A phenylalanine on one of the target's helices is the centrepiece of this site, with aliphatic side chains from all three of the nanobody's CDRs gathered around it. The target is the putative repressor LexA from Ligilactobacillus equi, possibly just one domain of it.

Target sequence: MDYAEHVKSSVAKYLAKHLAESNMTINAMAKDMNAKGYLIRPTTLANYFNGATMVPGSNALMIADYCGTSVDELLGAYVE

Starting nanobody: QVKLEESGGGLVQAGGSLRLSCAASERTSNILAMAWFRQAPGAEREFVAVIIWNNGVAYYADSVKGRFTISRDNAKVTVYLQMNNLKREDTAVYFCAVLLRDSVLTRPESYDYWGQGTQVTVSS

Predicted structure:
């Protein structure tokens, strides 16, 4: 398994799902995160959405906490 | 300006399959996502599926999850919808749409360009 590509794909997929379910744009999610003390730049979040960059562990924890999910679900720990 | 042309619609028996295609014009450059919506007579356009153009990540409406698959061919600037195990309630005009900017993925109002639609009719 290519763990880096797996994690990038899993995070991108989770973000697409979250944005769709919450009726948010990427920019709106970043703004809401920052307003609640989850410091993230909109461009950083956009890069994760596009699968362009690897999420560092601190951002994985922050995003999972904001979304109300586990790091395991965000990173795709339960693969087939 | 982006021009979209859908194809692949038709009449099919319940349980059958169809594959829709939608080709975008060569003038398209900064596609963020492409999506399929559908509209039954007298209803509002309903989200079906979206694919994020850059990475191929897909998201589906609950009503089609597990039966429909969205995919893309970057070189042909074409999106596909494979529809399996079709049901009578899937009968609708299917529209493809292009998203060029950061917007809500499931809302028709977010999409910048639309095809004319292709009819899918599922019998009995």
């Amino acid at each position: 398994m290519d763990y880096a590509e797996h994690v990038k794909s899993s995070v991108a997929k989770y973000l697409a799902k979250h944005l769709a379910e919450s009726n948010m744009t990427i920019n709106a999610m970043a703004k809401d995160m920052n307003a609640k003390g989850y410091l993230i730049r909109p461009t950083t979040l956009a890069n994760y959405f596009n699968g362009a960059t690897m999420v560092p562990g601190s951002n994985a924890l922050m995003i999972a906490d904001y979304c109300g999910t586990s790091v395991d679900e965000l990173l795709g720990a339960y693969v087939e | 300006q982006v021009k979209l042309e859908e194809s692949g619609g038709g009449l099919v028996q319940a349980g059958g399959s169809l594959r829709l295609s939608c080709a975008a014009s060569e003038r398209t450059s900064n596609i963020l996502a492409m999506a399929w919506f559908r509209q039954a007579p007298g209803a509002e356009r309903e989200f079906v599926a979206v694919i994020i153009w850059n990475n191929g990540v897909a998201y589906y409406a609950d009503s089609v999850k597990g039966r429909f698959t969205i995919s893309r061919d970057n070189a042909k600037v074409t999106v596909y919808l494979q529809m399996n195990n079709l049901k009578r309630e899937d009968t609708a005009v299917y529209f493809c749409a292009v998203l060029l900017r950061d917007s809500v993925l499931t809302r028709p109002e977010s999409y910048d360009y639309w095809g004319q639609g292709t009819q899918v009719t599922v019998s009995s």

Numbering runs sequentially along each chain, with no antibody scheme, and every replacement is in the nanobody. All structures and effects described here are computational predictions, judged at the interface and not measured.

At the start, the nanobody's Leu32, Ile52 and Leu105 surround that phenylalanine, Phe49. In CDR2, Asn55 hydrogen-bonds to the backbone of target Phe49 and Asn50, while Val57 and Tyr59 lie along the target helix running from Ala12 to Ala20. In CDR3, Asp102 meets target Thr25, Ile26 and Asn27, Val104 rests against target Asn23 and Met24, and Thr106 touches target Ala20. This design is the current lead until another outranks it.

The first design carries D102S, and predicted affinity falls sharply. Asp102 sits against target Thr25 and Ile26 and hydrogen-bonds to the backbone of Ile26 and Asn27, at the start of a helix. Exposed backbone NH groups at such a spot suit a carboxylate. Serine is shorter and neutral, and with it the complex cannot be modelled reliably.

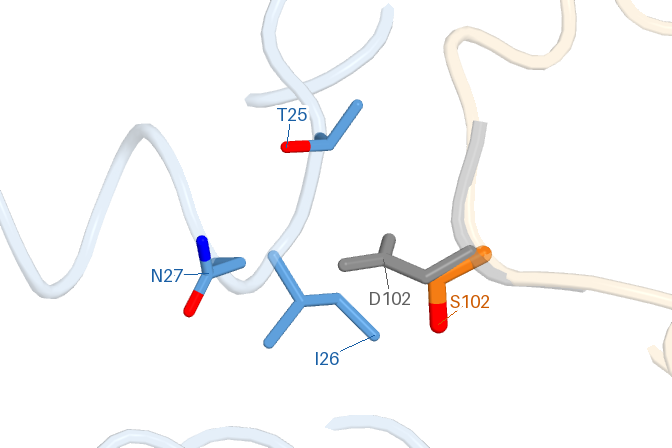
D102S overlaid on the earlier pose near target Thr25, Ile26 and Asn27, with the old side chain gray, the new one orange and target residues blue. The close-ups each come from a single predicted structure, whose polar contacts are dashed; the description keeps to bonds found in a majority of the models.

With V57L, computed binding drops steeply. Val57 in CDR2 nestles against target Ala12 and Lys13, whereas the leucine version has no dependable placement. Leucine is just as hydrophobic but reaches further, so the space against this helix may be too shallow for it.

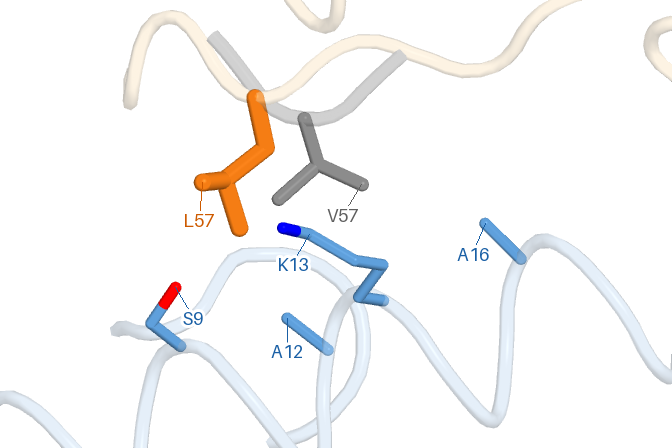
V57L beside target Ser9, Ala12, Lys13 and Ala16.

Y59R, S103K and L105I together are strongly disfavored by the calculation. Originally Tyr59 covers target Lys17 and Ala20, Ser103 grazes target Thr25, and Leu105 meets Phe49. Afterwards the binding mode is uncertain. Arginine near Lys17 could be repelled, but the three effects cannot be separated.

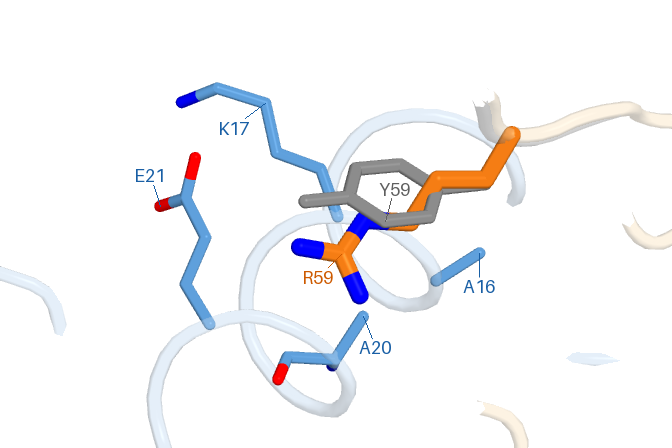
Y59R overlaid on the earlier pose, with target Ala16, Lys17, Ala20 and Glu21.

D102E sends predicted affinity far down, and no trustworthy pose emerges. Glutamate keeps the charge, so charge alone is not enough. Its extra methylene probably carries the carboxylate past the point where aspartate meets the backbone of target Ile26 and Asn27.

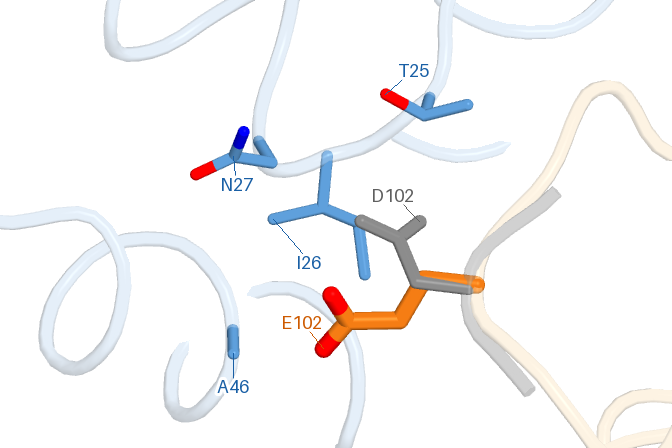
D102E overlaid on the earlier pose, with target Thr25, Ile26, Asn27 and Ala46.

Combining Y59L, D102F and L105A lowers computed binding greatly and leaves the docking unresolved. The design gives up the ring over target Lys17 and Ala20, the hydrogen bonds at the helix start, and most of a side chain touching Phe49. Any of these could contribute.

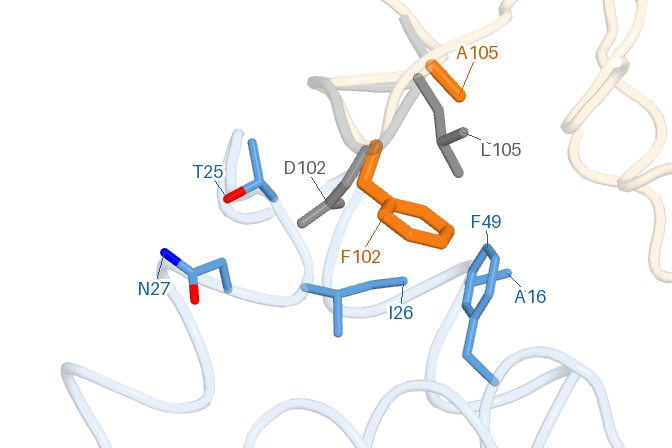
D102F and L105A overlaid on the earlier pose, with target Ala16, Thr25, Ile26, Asn27 and Phe49.

For L32R, I52V and D102T, predicted affinity falls a long way. Leu32 and Ile52 both border target Phe49, so one nonpolar neighbor becomes charged and another shrinks, just as the aspartate disappears. The resulting pose is too uncertain to interpret, and no single replacement can be blamed.

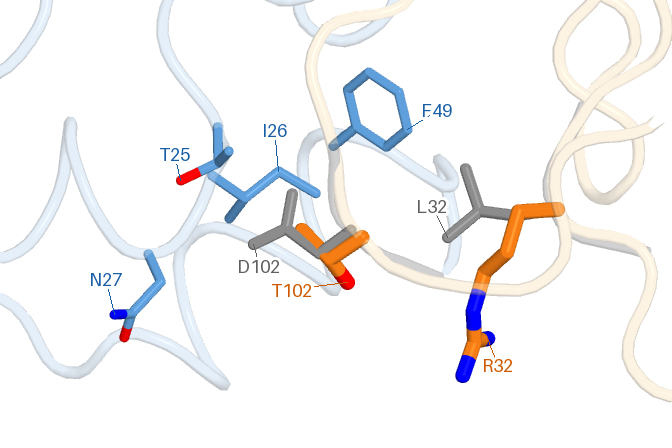
D102T and L32R overlaid on the earlier pose, with target Thr25, Ile26, Asn27 and Phe49.

D102N alone is heavily disfavored by the calculation, again without a reliable complex. Asparagine nearly matches aspartate in shape, but loses the charge and swaps an acceptor oxygen for a donor group. Taken with the glutamate result, this suggests that the backbone of target Ile26 and Asn27 needs both the right charge and the right reach.

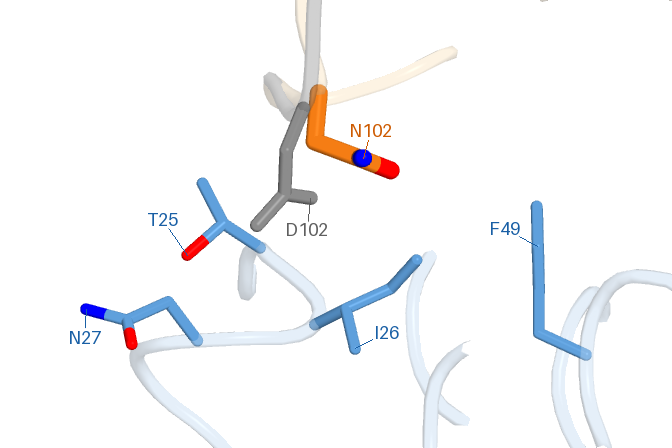
D102N overlaid on the earlier pose, with target Thr25, Ile26, Asn27 and Phe49.

Under D102G, computed binding goes down by a wide margin. Glycine has no side chain to rest against target Thr25 and Ile26 or to accept hydrogen bonds, and the nanobody's position becomes doubtful. Whatever flexibility the loop gains apparently does not compensate.

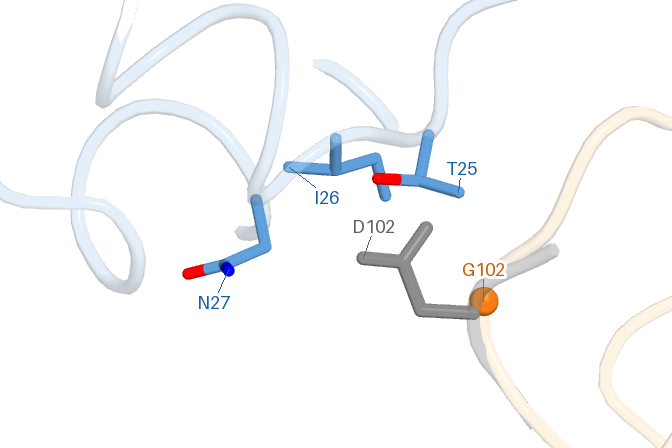
D102G overlaid on the earlier pose, with target Thr25, Ile26 and Asn27.

I52L makes predicted affinity fall steeply. The CDR2 residue touches target Phe49 both before and after, so the contacts do not explain the loss. Moving the side chain's branch point may spoil the close fit or alter the loop's shape.

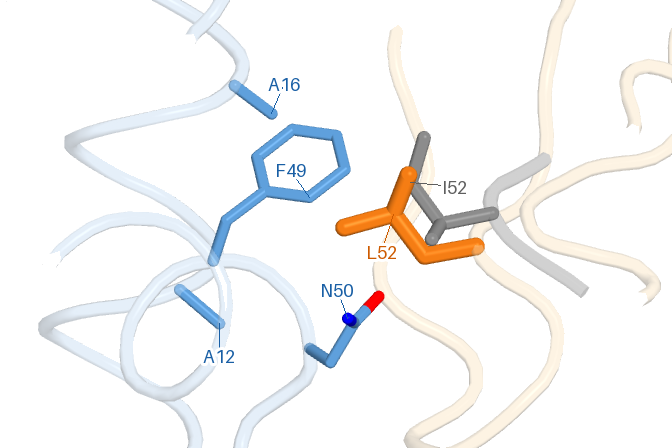
I52L among target Ala12, Ala16, Phe49 and Asn50.

The calculation strongly disfavors L105R. Leu105 is CDR3's contact with target Phe49, and with arginine the model finds no convincing arrangement. A long, charged side chain is probably hard to accommodate among the nonpolar groups around that ring.

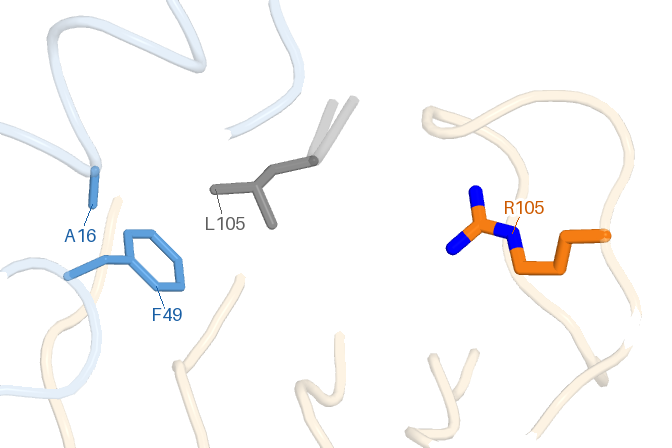
L105R overlaid on the earlier pose, with target Ala16 and Phe49.

With N30G, N54R and S103G, predicted affinity rises, and this design becomes the current lead. Asn54 in CDR2 only brushes target Asn50, while Arg54 hydrogen-bonds to the backbone of Asn50 and Gly51 and lies against Ala52. Arginine's length and donor groups suit exposed carbonyls where a helix ends. Position 30 makes no lasting contact either way, and Gly103 just skims target Met24 and Thr25. Arg54 is the most visible explanation, though it is never tested alone.

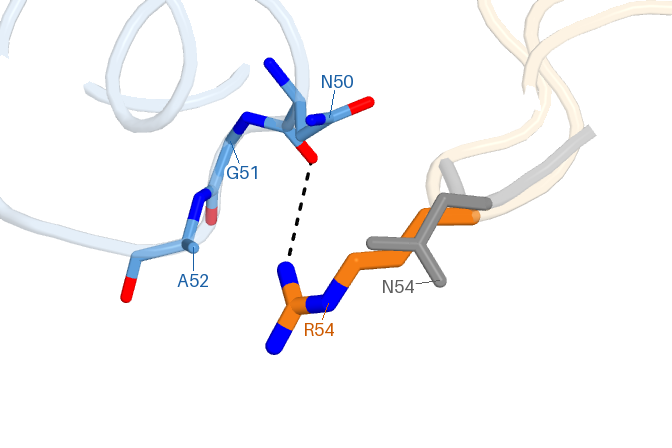
N54R beside target Asn50, Gly51 and Ala52.

On this new background, Y59D takes computed binding sharply down. Tyr59 spreads across target Lys17 and Ala20, and the aspartate version cannot be placed with confidence. An acid might seem a good partner for lysine, but the broad surface of the ring probably matters more here.

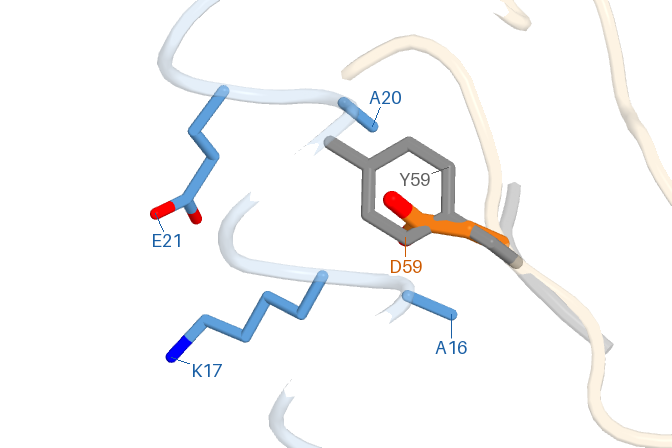
Y59D beside target Ala16, Lys17, Ala20 and Glu21.

Y59H lowers predicted affinity too, though less severely. Histidine keeps the contacts with target Lys17 and Ala20. A flat ring seems to preserve the arrangement, while this smaller, more polar one presumably covers the helix less well than tyrosine.

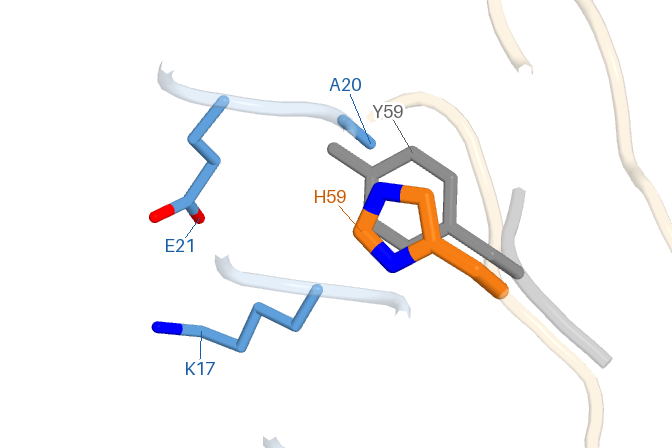
Y59H beside target Lys17, Ala20 and Glu21.

The set N55T, Y59R and D102N is strongly disfavored by the calculation and yields no credible pose. It replaces the asparagine bonded to the backbone of target Phe49 and Asn50, along with the tyrosine and aspartate already discussed. D102N is very costly by itself in the starting design, so little can be concluded about the other two.

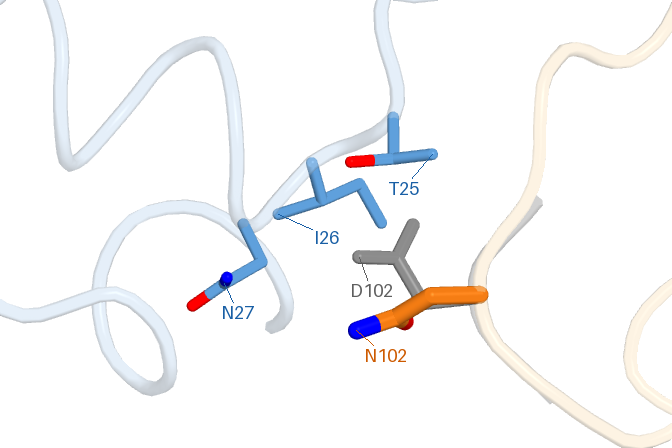
D102N overlaid on the earlier pose, with target Thr25, Ile26 and Asn27.

L99M raises computed binding and joins the current lead. Neither leucine nor methionine at this CDR3 position touches the target consistently, so the contacts offer no explanation. An indirect effect on how the loop sits is possible.

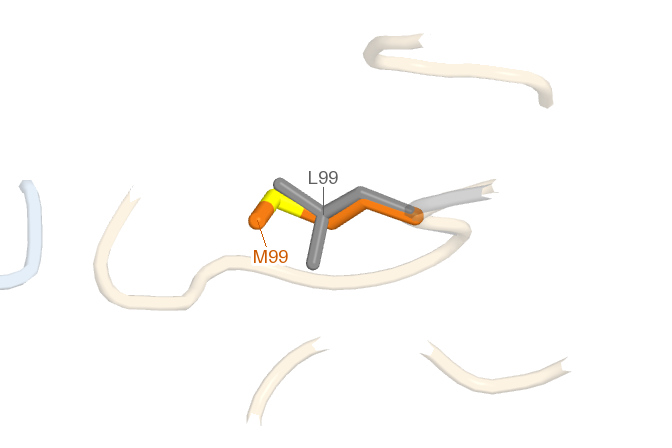
L99M, with no target residue close enough to be drawn.

When I52V, R54S and D102F are combined, predicted affinity falls drastically and the pose is in doubt. The design trims a neighbor of target Phe49, removes the arginine lying against target Asn50 and Ala52, and loses the carboxylate. That last change fits the pattern at position 102, but its share is unknown.

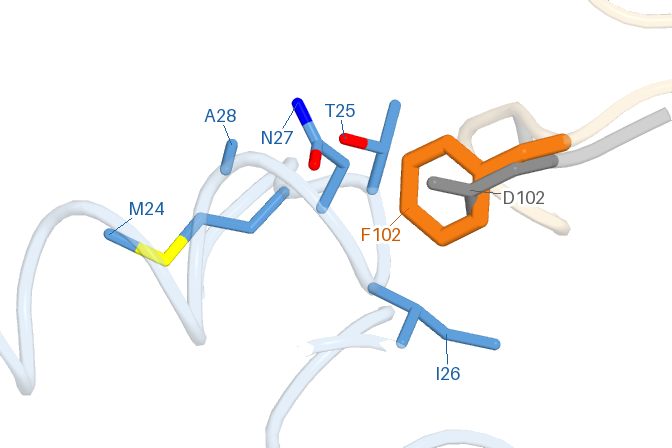
D102F overlaid on the earlier pose, with target Met24, Thr25, Ile26, Asn27 and Ala28.

A33V is favored by the calculation and is carried into the current lead. Ala33 in CDR1 has no stable target contact, whereas valine reaches Phe49. Elsewhere, Leu32 regains its contact with Phe49, Ile52 picks up target Asn50, and Val57 picks up target Ser9. The two added methyl groups plausibly fill a gap beside the ring and help the surrounding loops settle.

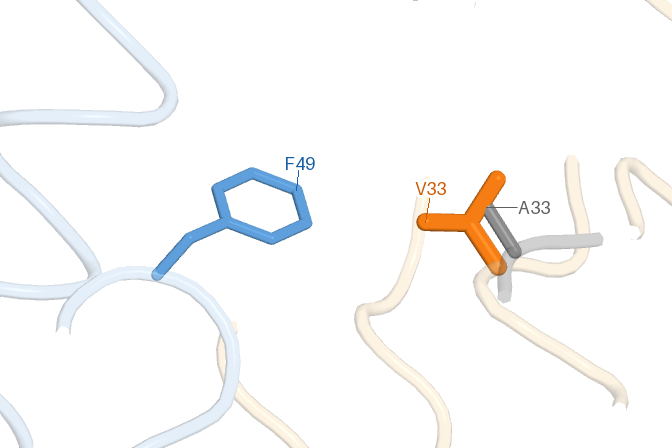
A33V beside target Phe49.

T106V leaves computed binding essentially unchanged, so the current lead keeps threonine. Both side chains touch target Ala20 and have much the same shape, which suggests that the hydroxyl contributes little.

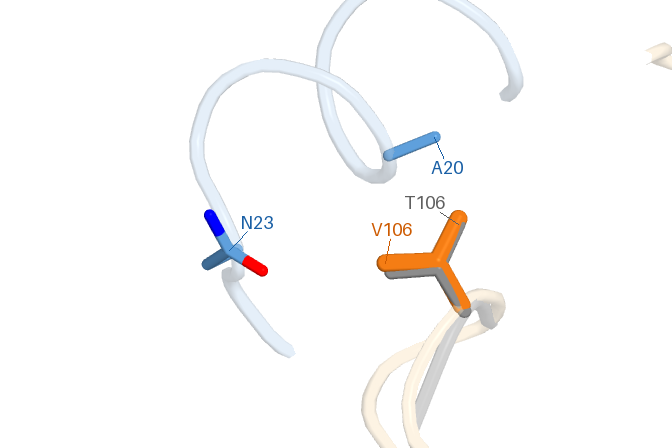
T106V beside target Ala20 and Asn23.

With L32F, predicted affinity holds about level, and leucine stays. Phenylalanine keeps the contact with target Phe49 and adds target Ile26, but the nanobody's Val57 loses target Ser9. There appears to be room for a ring here, with no net benefit.

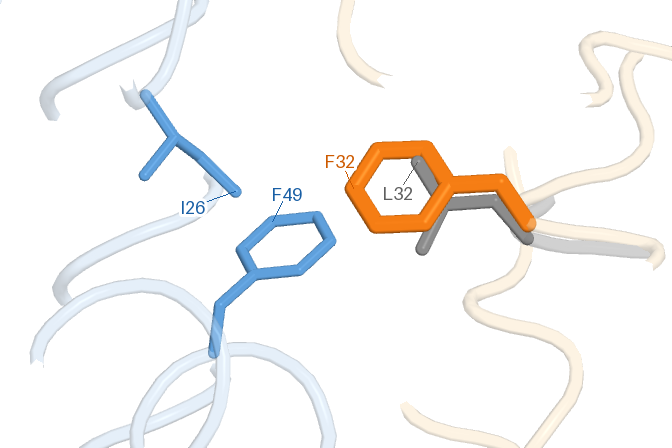
L32F beside target Ile26 and Phe49.

The best design overall therefore carries N30G, A33V, N54R, L99M and S103G. Its computed binding is far above that of the starting nanobody, and its interface is predicted with confidence.

Final nanobody: QVKLEESGGGLVQAGGSLRLSCAASERTSGILVMAWFRQAPGAEREFVAVIIWRNGVAYYADSVKGRFTISRDNAKVTVYLQMNNLKREDTAVYFCAVMLRDGVLTRPESYDYWGQGTQVTVSS

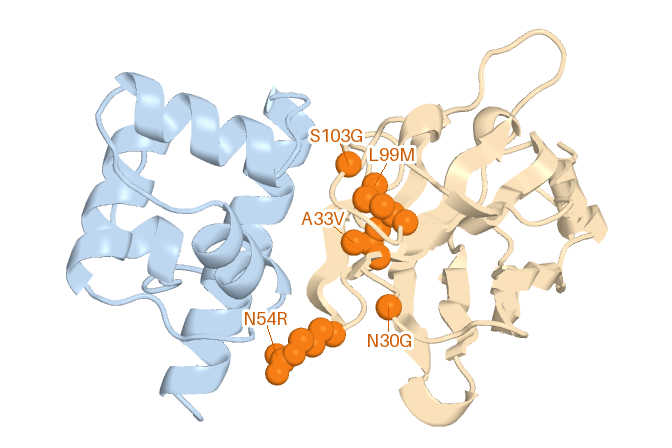
The final complex, with the target pale blue, the nanobody pale orange and the side chains that differ from the start as orange spheres.

For this target, the predictions favor a closely fitted nonpolar pocket around Phe49, built from the nanobody's Leu32, Val33, Ile52 and Leu105. Position 32 also tolerates phenylalanine, but leucine at 52 and arginine at 105 are best avoided. They also favor keeping aspartate at 102 against the backbone of target Ile26 and Asn27, since shorter, longer and neutral substitutes all fare much worse.

Along the target helix from Ser9 to Ala20, the calculation prefers compact valine over leucine at 57 and tyrosine over histidine or aspartate at 59, while 106 accepts threonine or valine. At the target's Phe49 to Ala52 turn, the best model uses Asn55 and Arg54 to hydrogen-bond to the backbone, although neither is assessed in isolation. Methionine at 99 is favored without any steady contact. In general, the predicted gains come from keeping the existing anchors intact and changing positions that start with little or no contact, while even conservative replacements of those anchors can be costly.